# Designing a minibinder against a DUF2150 family protein

The target was a DUF2150 family protein from Halobacteriales.

Target sequence: MSTDESAEGDRELPEEFYSEERWNNWLTRLEDEDIDPENEDSARLLLNLQDDAAIAVAKIITAYRDDLLDEDEALDELEAFAAVVLDDVAIDDEDKAMLVDSVQMALHCVAASAEAFVVSGTPEEGTVAANIQAAVDAEADEEFDTAFNYCAQAGTLVIDGTDTDVSSIAADLEYGYVAEWVNGLDSLQDALSDPELVEEA

Starting binder: PTLEENLLMLGIRYGGPWMFIAVKRELKKGATAEEVLELQEEFLKKNAPEETAKKYIKKIKEAYKEYLKENS

This is the structural model for those sequences.
């Protein structure tokens, strides 16, 4: 292992982009926390978990853009990421389970956006705002698969470097599936624009 | 929907899972509908931008009044 020159020759690639141990450490920290909706530290913990996981996707995408991963390798890394963070979570506390489910919905959209970007790039026309509005309209019609696909499409534009501030759009959304998915895109946008977090691996 | 279900729905719709949890815990403590609406207002004022909070508080109050008309 220490003499595997492939990993050393690709010095900017981590051994794992997001390990099961890292995810489980977050869940243990959550299980140890007394969740209080009036305590901003509780909300910060859940957001930090979401942001930490989104950084891994940003790193996979950056490695793909830098030709350190080809398409199949990037898709394999995204599948490995999803297998860790989207697996069923054994948490007894109903409130904590709901909060983790919210994070998992956000991360599902992040992973799908990255996958769509790797497979198909971005749409020829359209904006983040237009795609999110289409998602909201689809959700109102209970077309949830369509709504999710619009959010993932918006996510490809986020990955491509849109000037649209996702957090401003997220702040005006009524809560629902689209709001949770867009919160994931907000985390992804932040991860892609923070060079310290991207370079830490 | 019951009164409690409606109050929980208003919580999650405008404040997400955090406000839902806050409302659920206060209802378990025996909070009245008025106390829950006050909780939702204060939660939004604390946790959302001022203009967003005003918008959502208005929507919550309108939705609650409509619920009462339809169920009273």
């Amino acid at each position: 292992m220490s003499t595997d020159e492939s990993a050393e020759g690709d010095r900017e690639l981590p051994e794992e982009f997001y390990s099961e141990e890292r995810w489980n450490n977050w869940l243990t920290r959550l299980e140890d926390e007394d969740i209080d909706p009036e305590n901003e530290d509780s909300a910060r913990l859940l957001l930090n978990l979401q942001d930490d996981a989104a950084i891994a996707v940003a790193k996979i995408i950056t490695a793909y853009r830098d030709d350190l991963l080809d398409e199949d390798e990037a898709l394999d890394e995204l599948e490995a990421f999803a297998a860790v963070v989207l697996d069923d979570v054994a948490i007894d506390d109903e409130d904590k389970a709901m909060l983790v489910d919210s994070v998992q919905m956000a991360l599902h959209c992040v992973a799908a956006s990255a996958e769509a970007f790797v497979v198909s790039g971005t749409p020829e026309e359209g904006t983040v705002a237009a795609n999110i509005q289409a998602a909201v309209d689809a959700e109102a019609d209970e077309e949830f698969d369509t709504a999710f696909n619009y959010c993932a499409q918006a996510g490809t534009l986020v990955i491509d470097g849109t000037d649209t501030d996702v957090s401003s759009i997220a702040a005006d959304l009524e809560y629902g599936y689209v709001a949770e998915w867009v919160n994931g895109l907000d985390s992804l946008q932040d991860a892609l624009s923070d060079p310290e977090l991207v370079e830490e691996a | 929907p019951t009164l409690e279900e409606n109050l929980l729905m208003l919580g999650i719709r405008y404040g997400g899972p955090w406000m839902f949890i806050a409302v659920k815990r206060e209802l378990k403590k025996g909070a009245t509908a008025e106390e829950v609406l006050e909780l939702q207002e204060e939660f939004l004022k604390k946790n959302a931008p001022e203009e967003t909070a005003k918008k959502y508080i208005k929507k919550i109050k309108e939705a609650y009044k409509e619920y009462l008309k339809e169920n009273s």

All structures and binding outcomes described here came from computation, and none was measured.

1. Model output for Y56F indicated greatly improved binding to the target. In binder helix 4, Tyr56 had hydrogen-bonded to the backbone of target Asp172 and Leu173. Phenylalanine, lacking the hydroxyl, rested against target Glu174 instead. The ring may have settled better once it had no polar group to satisfy. This variant became the incumbent, the design on which further substitutions were made.

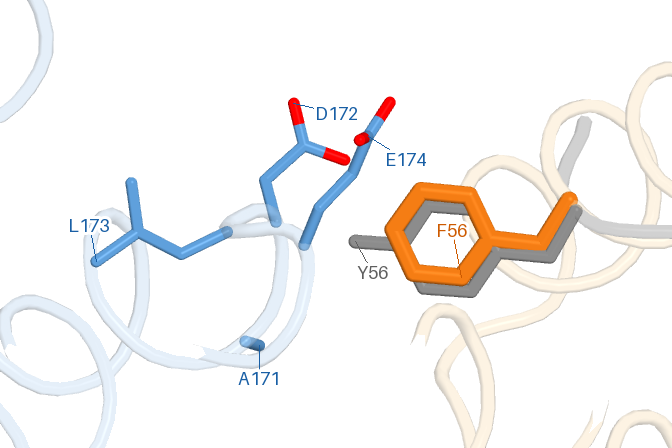
Y56F, with the old side chain in gray, the new one in orange, and target Ala171, Asp172, Leu173 and Glu174 in blue. The close-ups each come from a single predicted structure, whose polar contacts are dashed; the text follows the consensus of the predictions, so the two can differ.

2. In mutant R13H, predicted target binding was sharply diminished. Arg13, in binder helix 1, had shared a backbone-to-backbone hydrogen bond with target Tyr175. Histidine kept that bond and added both packing and a hydrogen bond with target Glu174, so the contacts did not explain the loss. Removing a positive charge beside an acidic surface was one possible cause. Arg13 stayed.

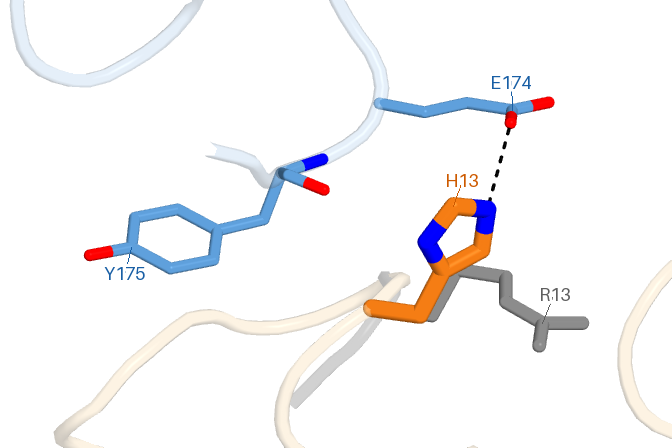
R13H beside target Glu174 and Tyr175.

3. Scoring of K24Y against the target placed its predicted binding far below the incumbent's. Lys24, in binder helix 2, had formed a salt bridge with target Asp95, whereas the tyrosine variant could not be positioned reliably. A bulky, neutral ring was probably a poor replacement for that charge pairing, and it was not kept.

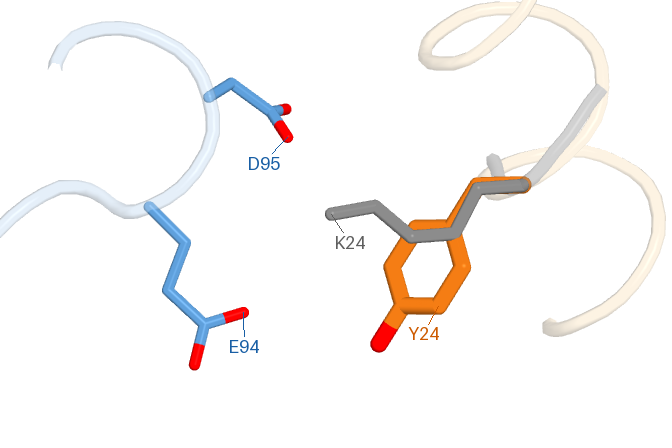
K24Y laid onto the incumbent's pose, with target Glu94 and Asp95.

4. It seemed from the prediction that the variant with E26F and Q40F bound the target less strongly than the incumbent. Neither Glu26 in binder helix 2 nor Gln40 in helix 3 had made a lasting target contact. Phe26 only grazed target Glu38, and Phe40 found no steady partner. The pair may have added exposed hydrophobic surface for little return, and both were dropped.

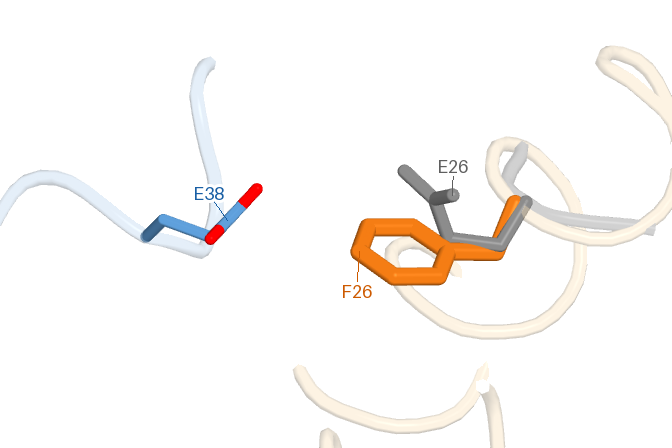
E26F near target Glu38.

5. With R25K, the modelled association of the binder with the target seemed to deteriorate. Arg25, in binder helix 2, had both hydrogen-bonded to the backbone of target Ile35 and formed a salt bridge with target Asp95. Lysine paired with target Asp36 instead, while binder Ile21 gained packing against target Ile35 and Met98. A single amine apparently could not do both jobs of arginine's broad guanidinium group. The incumbent stood.

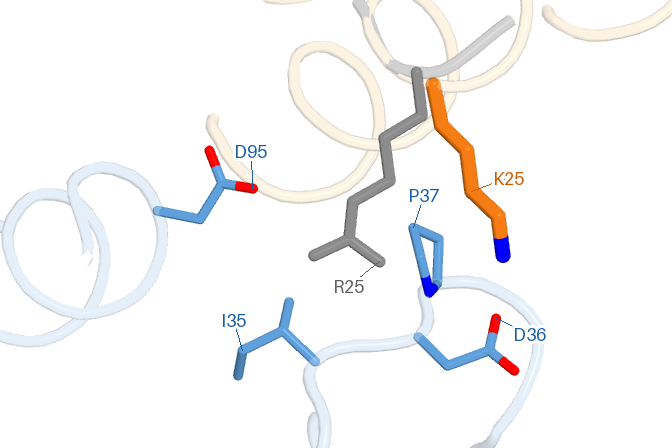
R25K among target Ile35, Asp36, Pro37 and Asp95.

6. Model output for K24R with F56I showed severely impaired binding. Binder Arg24 kept the salt bridge to target Asp95 and added one to Glu94, but binder Ile56 lost the contact that phenylalanine had made with target Glu174. Losing the aromatic ring was the likelier cause, although neither substitution was tested alone. Neither was carried forward.

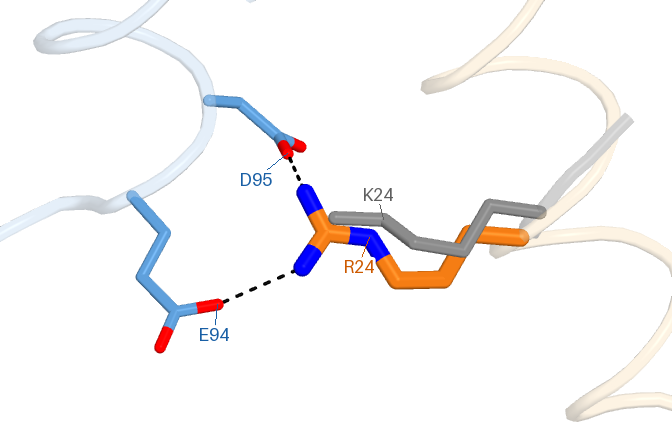
K24R beside target Glu94 and Asp95.

7. For mutant P17S, computed target binding was greatly diminished. Pro17, in binder helix 2, had nestled against target Met98, Leu99 and Tyr175, and with serine the model found no dependable arrangement. Proline's rigid, nonpolar ring probably suited this hydrophobic patch better than a small polar side chain did, and it was retained.

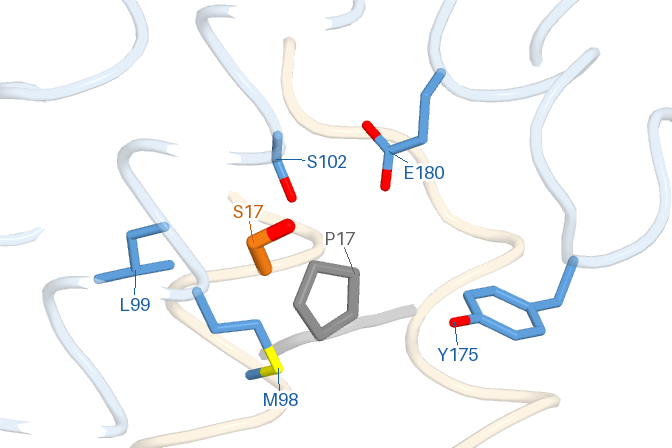
P17S with target Met98, Leu99, Ser102, Tyr175 and Glu180.

8. Scoring of G16M with I21K put the variant far below the incumbent in predicted binding. Gly16, in a binder loop, had lightly brushed target Tyr175, while Ile21 in binder helix 2 had packed against target Pro37, Asp95 and Leu99. The variant's placement was uncertain. Either crowding the loop or putting a charge into a largely nonpolar contact could have been responsible, and both substitutions were discarded.

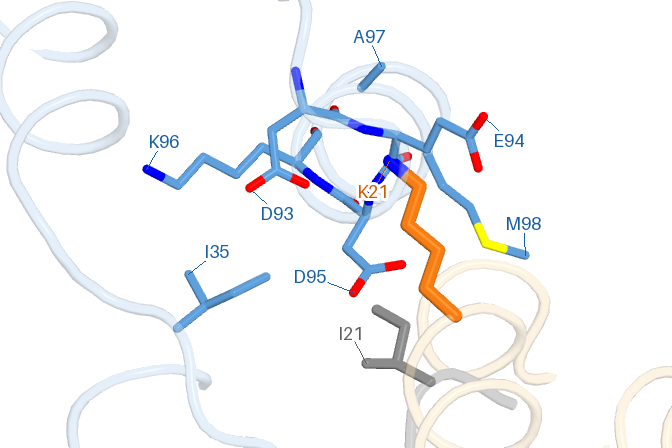
I21K laid onto the incumbent's pose, with target Ile35 and the stretch from Asp93 to Met98.

9. The I21V variant seemed, in the model, to bind much less strongly than the incumbent. Valine is only one carbon smaller, yet the fit of binder Ile21 against target Pro37, Asp95 and Leu99 gave way to a complex with no trustworthy geometry. This suggested that the position needed reach as well as hydrophobicity. Ile21 stayed.

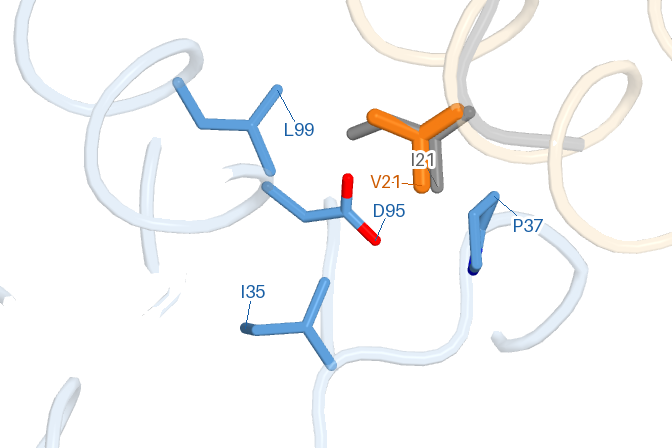
I21V among target Ile35, Pro37, Asp95 and Leu99.

10. With K59Q, the predicted association seemed to deteriorate markedly. Lys59, in binder helix 4, had formed a salt bridge with target Glu174, which glutamine scarcely reached. Since glutamine is polar but neutral, the result pointed to a need for positive charge here. The incumbent was unchanged.

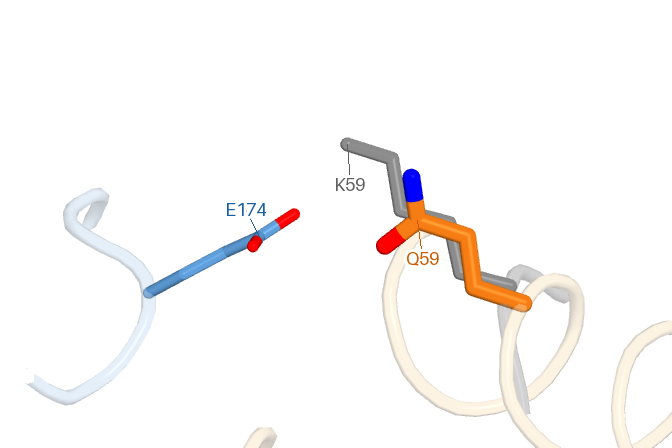
K59Q beside target Glu174.

11. Model output for I12L with K59R indicated improved binding. In binder helix 1, Leu12 lay against target Tyr175 as isoleucine had, and binder Arg59 preserved the salt bridge to target Glu174. Binder Phe56 also gained contact with target Leu173. The new shapes may have let the same chemistry fit more closely, but neither substitution could be credited separately. Both entered the new incumbent.

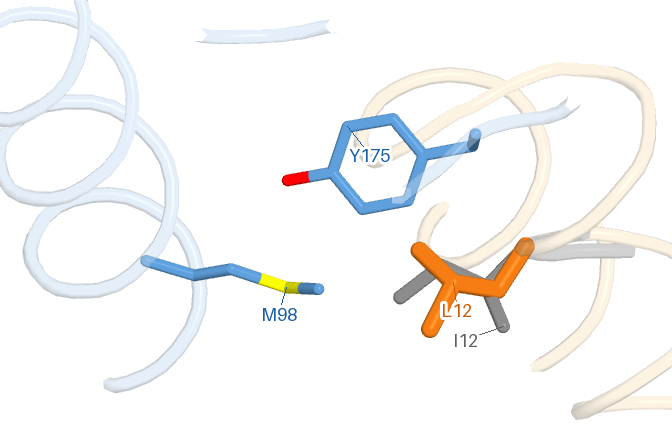
I12L with target Met98 and Tyr175.

12. Mutant L12V showed diminished target binding in the prediction. Binder Val12 still met target Tyr175, and binder Pro17 and Ile21 gained contacts with target Leu99 and Met98, respectively, so the contacts offered no clear explanation. The shorter valine perhaps covered the tyrosine ring less well. Leu12 was kept.

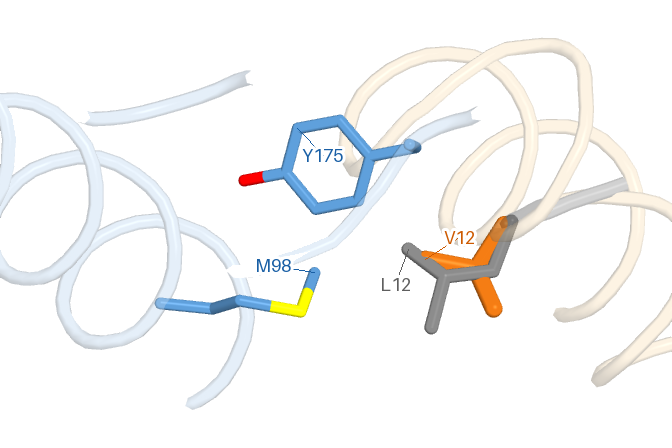
L12V with target Met98 and Tyr175.

13. Scoring of R25Q placed its expected binding far below the incumbent's. Glutamine leaned on target Pro37 but lost arginine's bonds to target Ile35 and Asp95. Elsewhere, binder Ile21 gained contact with target Ile35, and binder Lys46 lost a hydrogen bond to the backbone of target Glu38. Together with the milder setback from lysine, this suggested that both charge and hydrogen-bonding geometry mattered. Arg25 remained.

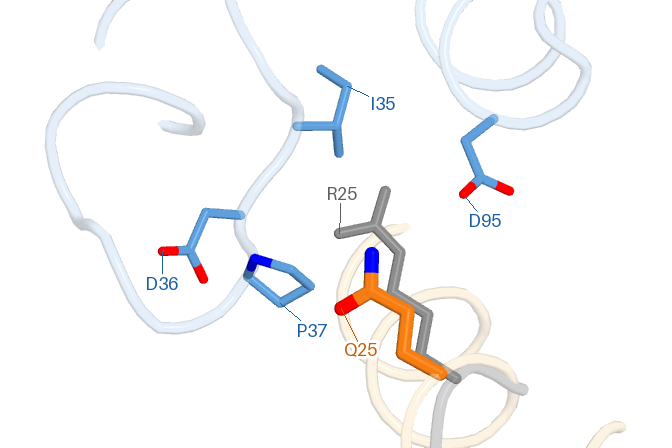
R25Q among target Ile35, Asp36, Pro37 and Asp95.

14. It seemed from the computation that the E42R variant bound more strongly than the incumbent. Glu42, in binder helix 3, had had no consistent target contact, and arginine only just reached target Glu38. Binder Arg13 also gained packing against target Glu174. With so little direct contact at the substituted position, the benefit plausibly came from reversing a negative charge near an acidic target. This variant became the incumbent.

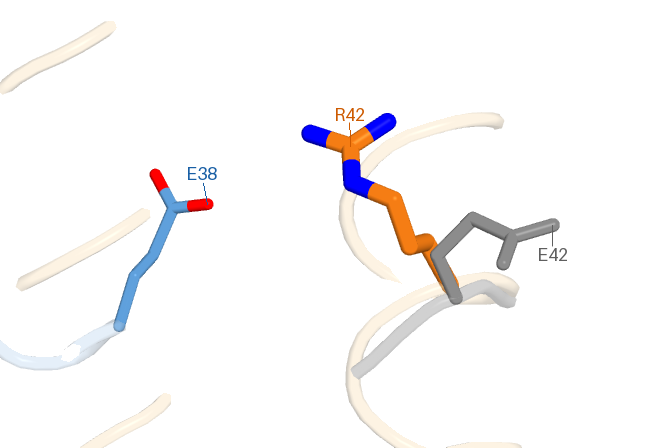
E42R near target Glu38.

15. With R13D and W18H, the modelled association seemed to deteriorate severely. Binder Arg13 had made packing and a salt bridge with target Glu174, besides its backbone bond to Tyr175. Trp18, in binder helix 2, had spanned target Ile35, Pro37, Ser42, Ala43, Leu46 and Leu99. No reliable binding arrangement emerged for the variant. Repulsion from aspartate and lost packing from the smaller histidine could each have contributed, and neither was adopted.

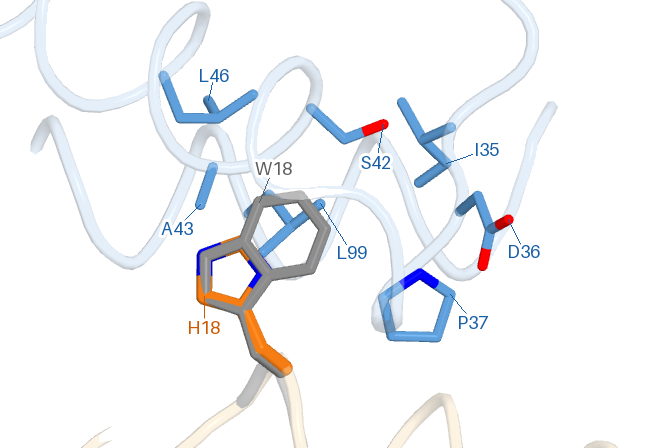
W18H laid onto the incumbent's pose, with target residues including Ile35, Pro37, Leu46 and Leu99.

16. Model output for G16Y with K24S pointed to greatly impaired binding. Binder Gly16 had sat at the edge of target Tyr175, and binder Lys24 had paired with target Asp95, but the new residues could not be placed with confidence. Bulk in the loop or the missing salt bridge might have explained the result, as the two effects were not separated. The incumbent stood.

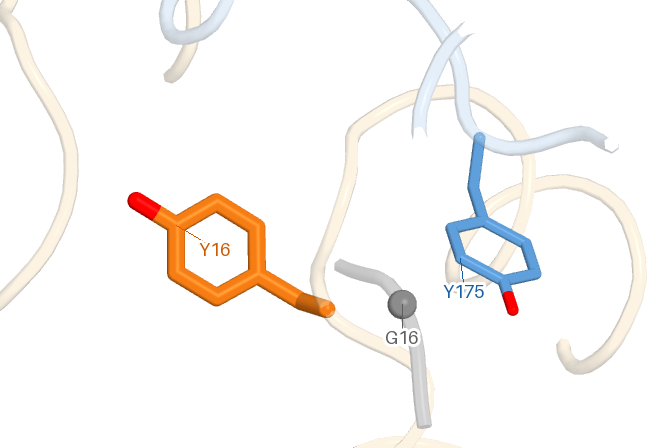
G16Y laid onto the incumbent's pose, beside target Tyr175.

17. In mutant W18K, predicted target binding was heavily diminished. Binder Trp18 had covered the mostly nonpolar patch around target Pro37, Ala43, Leu46 and Leu99, and the lysine variant had no convincing docked position. A slender, charged side chain was probably unable to replace the broad indole ring. Trp18 was retained.

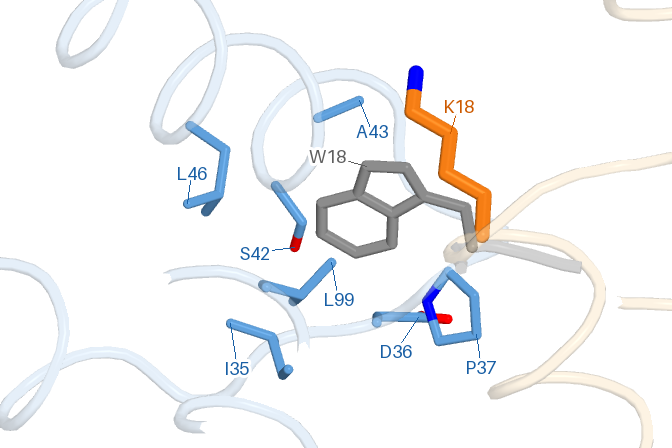
W18K laid onto the incumbent's pose, among target Ile35, Asp36, Pro37, Ser42, Ala43, Leu46 and Leu99.

The best design overall was variant 14, which carried I12L, E42R, Y56F and K59R. It was predicted to bind far better than the starting binder, and its interface was modelled with confidence.

Final binder: PTLEENLLMLGLRYGGPWMFIAVKRELKKGATAEEVLELQERFLKKNAPEETAKKFIKRIKEAYKEYLKENS

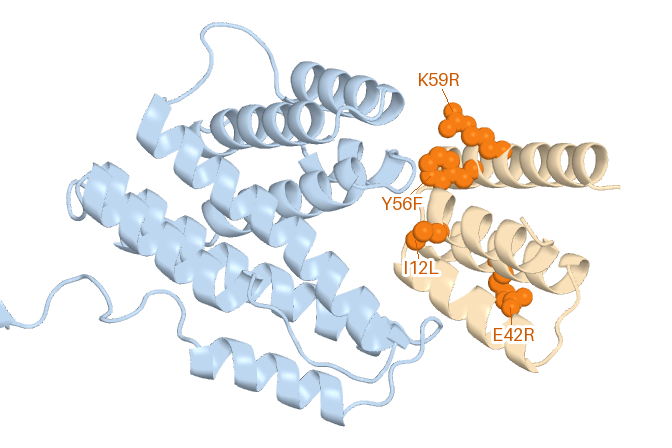
The final complex, with the target in pale blue, the binder in pale orange, and side chains that differ from the start as orange spheres.

The predictions favored a binder with a closely fitted hydrophobic face on helix 2. Binder Trp18 covered the patch around target Pro37, Leu46 and Leu99, Pro17 met target Met98 and Tyr175, and Ile21 reached target Pro37 and Leu99. These positions appeared to need a large aromatic ring, a compact rigid ring and a sufficiently long aliphatic side chain, respectively. Along target Leu173 to Tyr175, the preferred binder residues were phenylalanine at 56 and leucine at 12.

Around that packing, the predictions favored positive charge facing the target's acids. That meant binder Lys24 and Arg25 against target Asp95, binder Arg13 and a lysine or arginine at 59 against target Glu174, and binder Arg42 near target Glu38. They argued against neutralizing the salt bridges, shrinking the hydrophobic side chains or replacing them with polar ones, and even conservative swaps such as I21V and R25K carried a predicted cost. Bulky residues at binder Gly16 and extra phenylalanines at the margins also looked unfavorable, although that evidence came only from paired substitutions.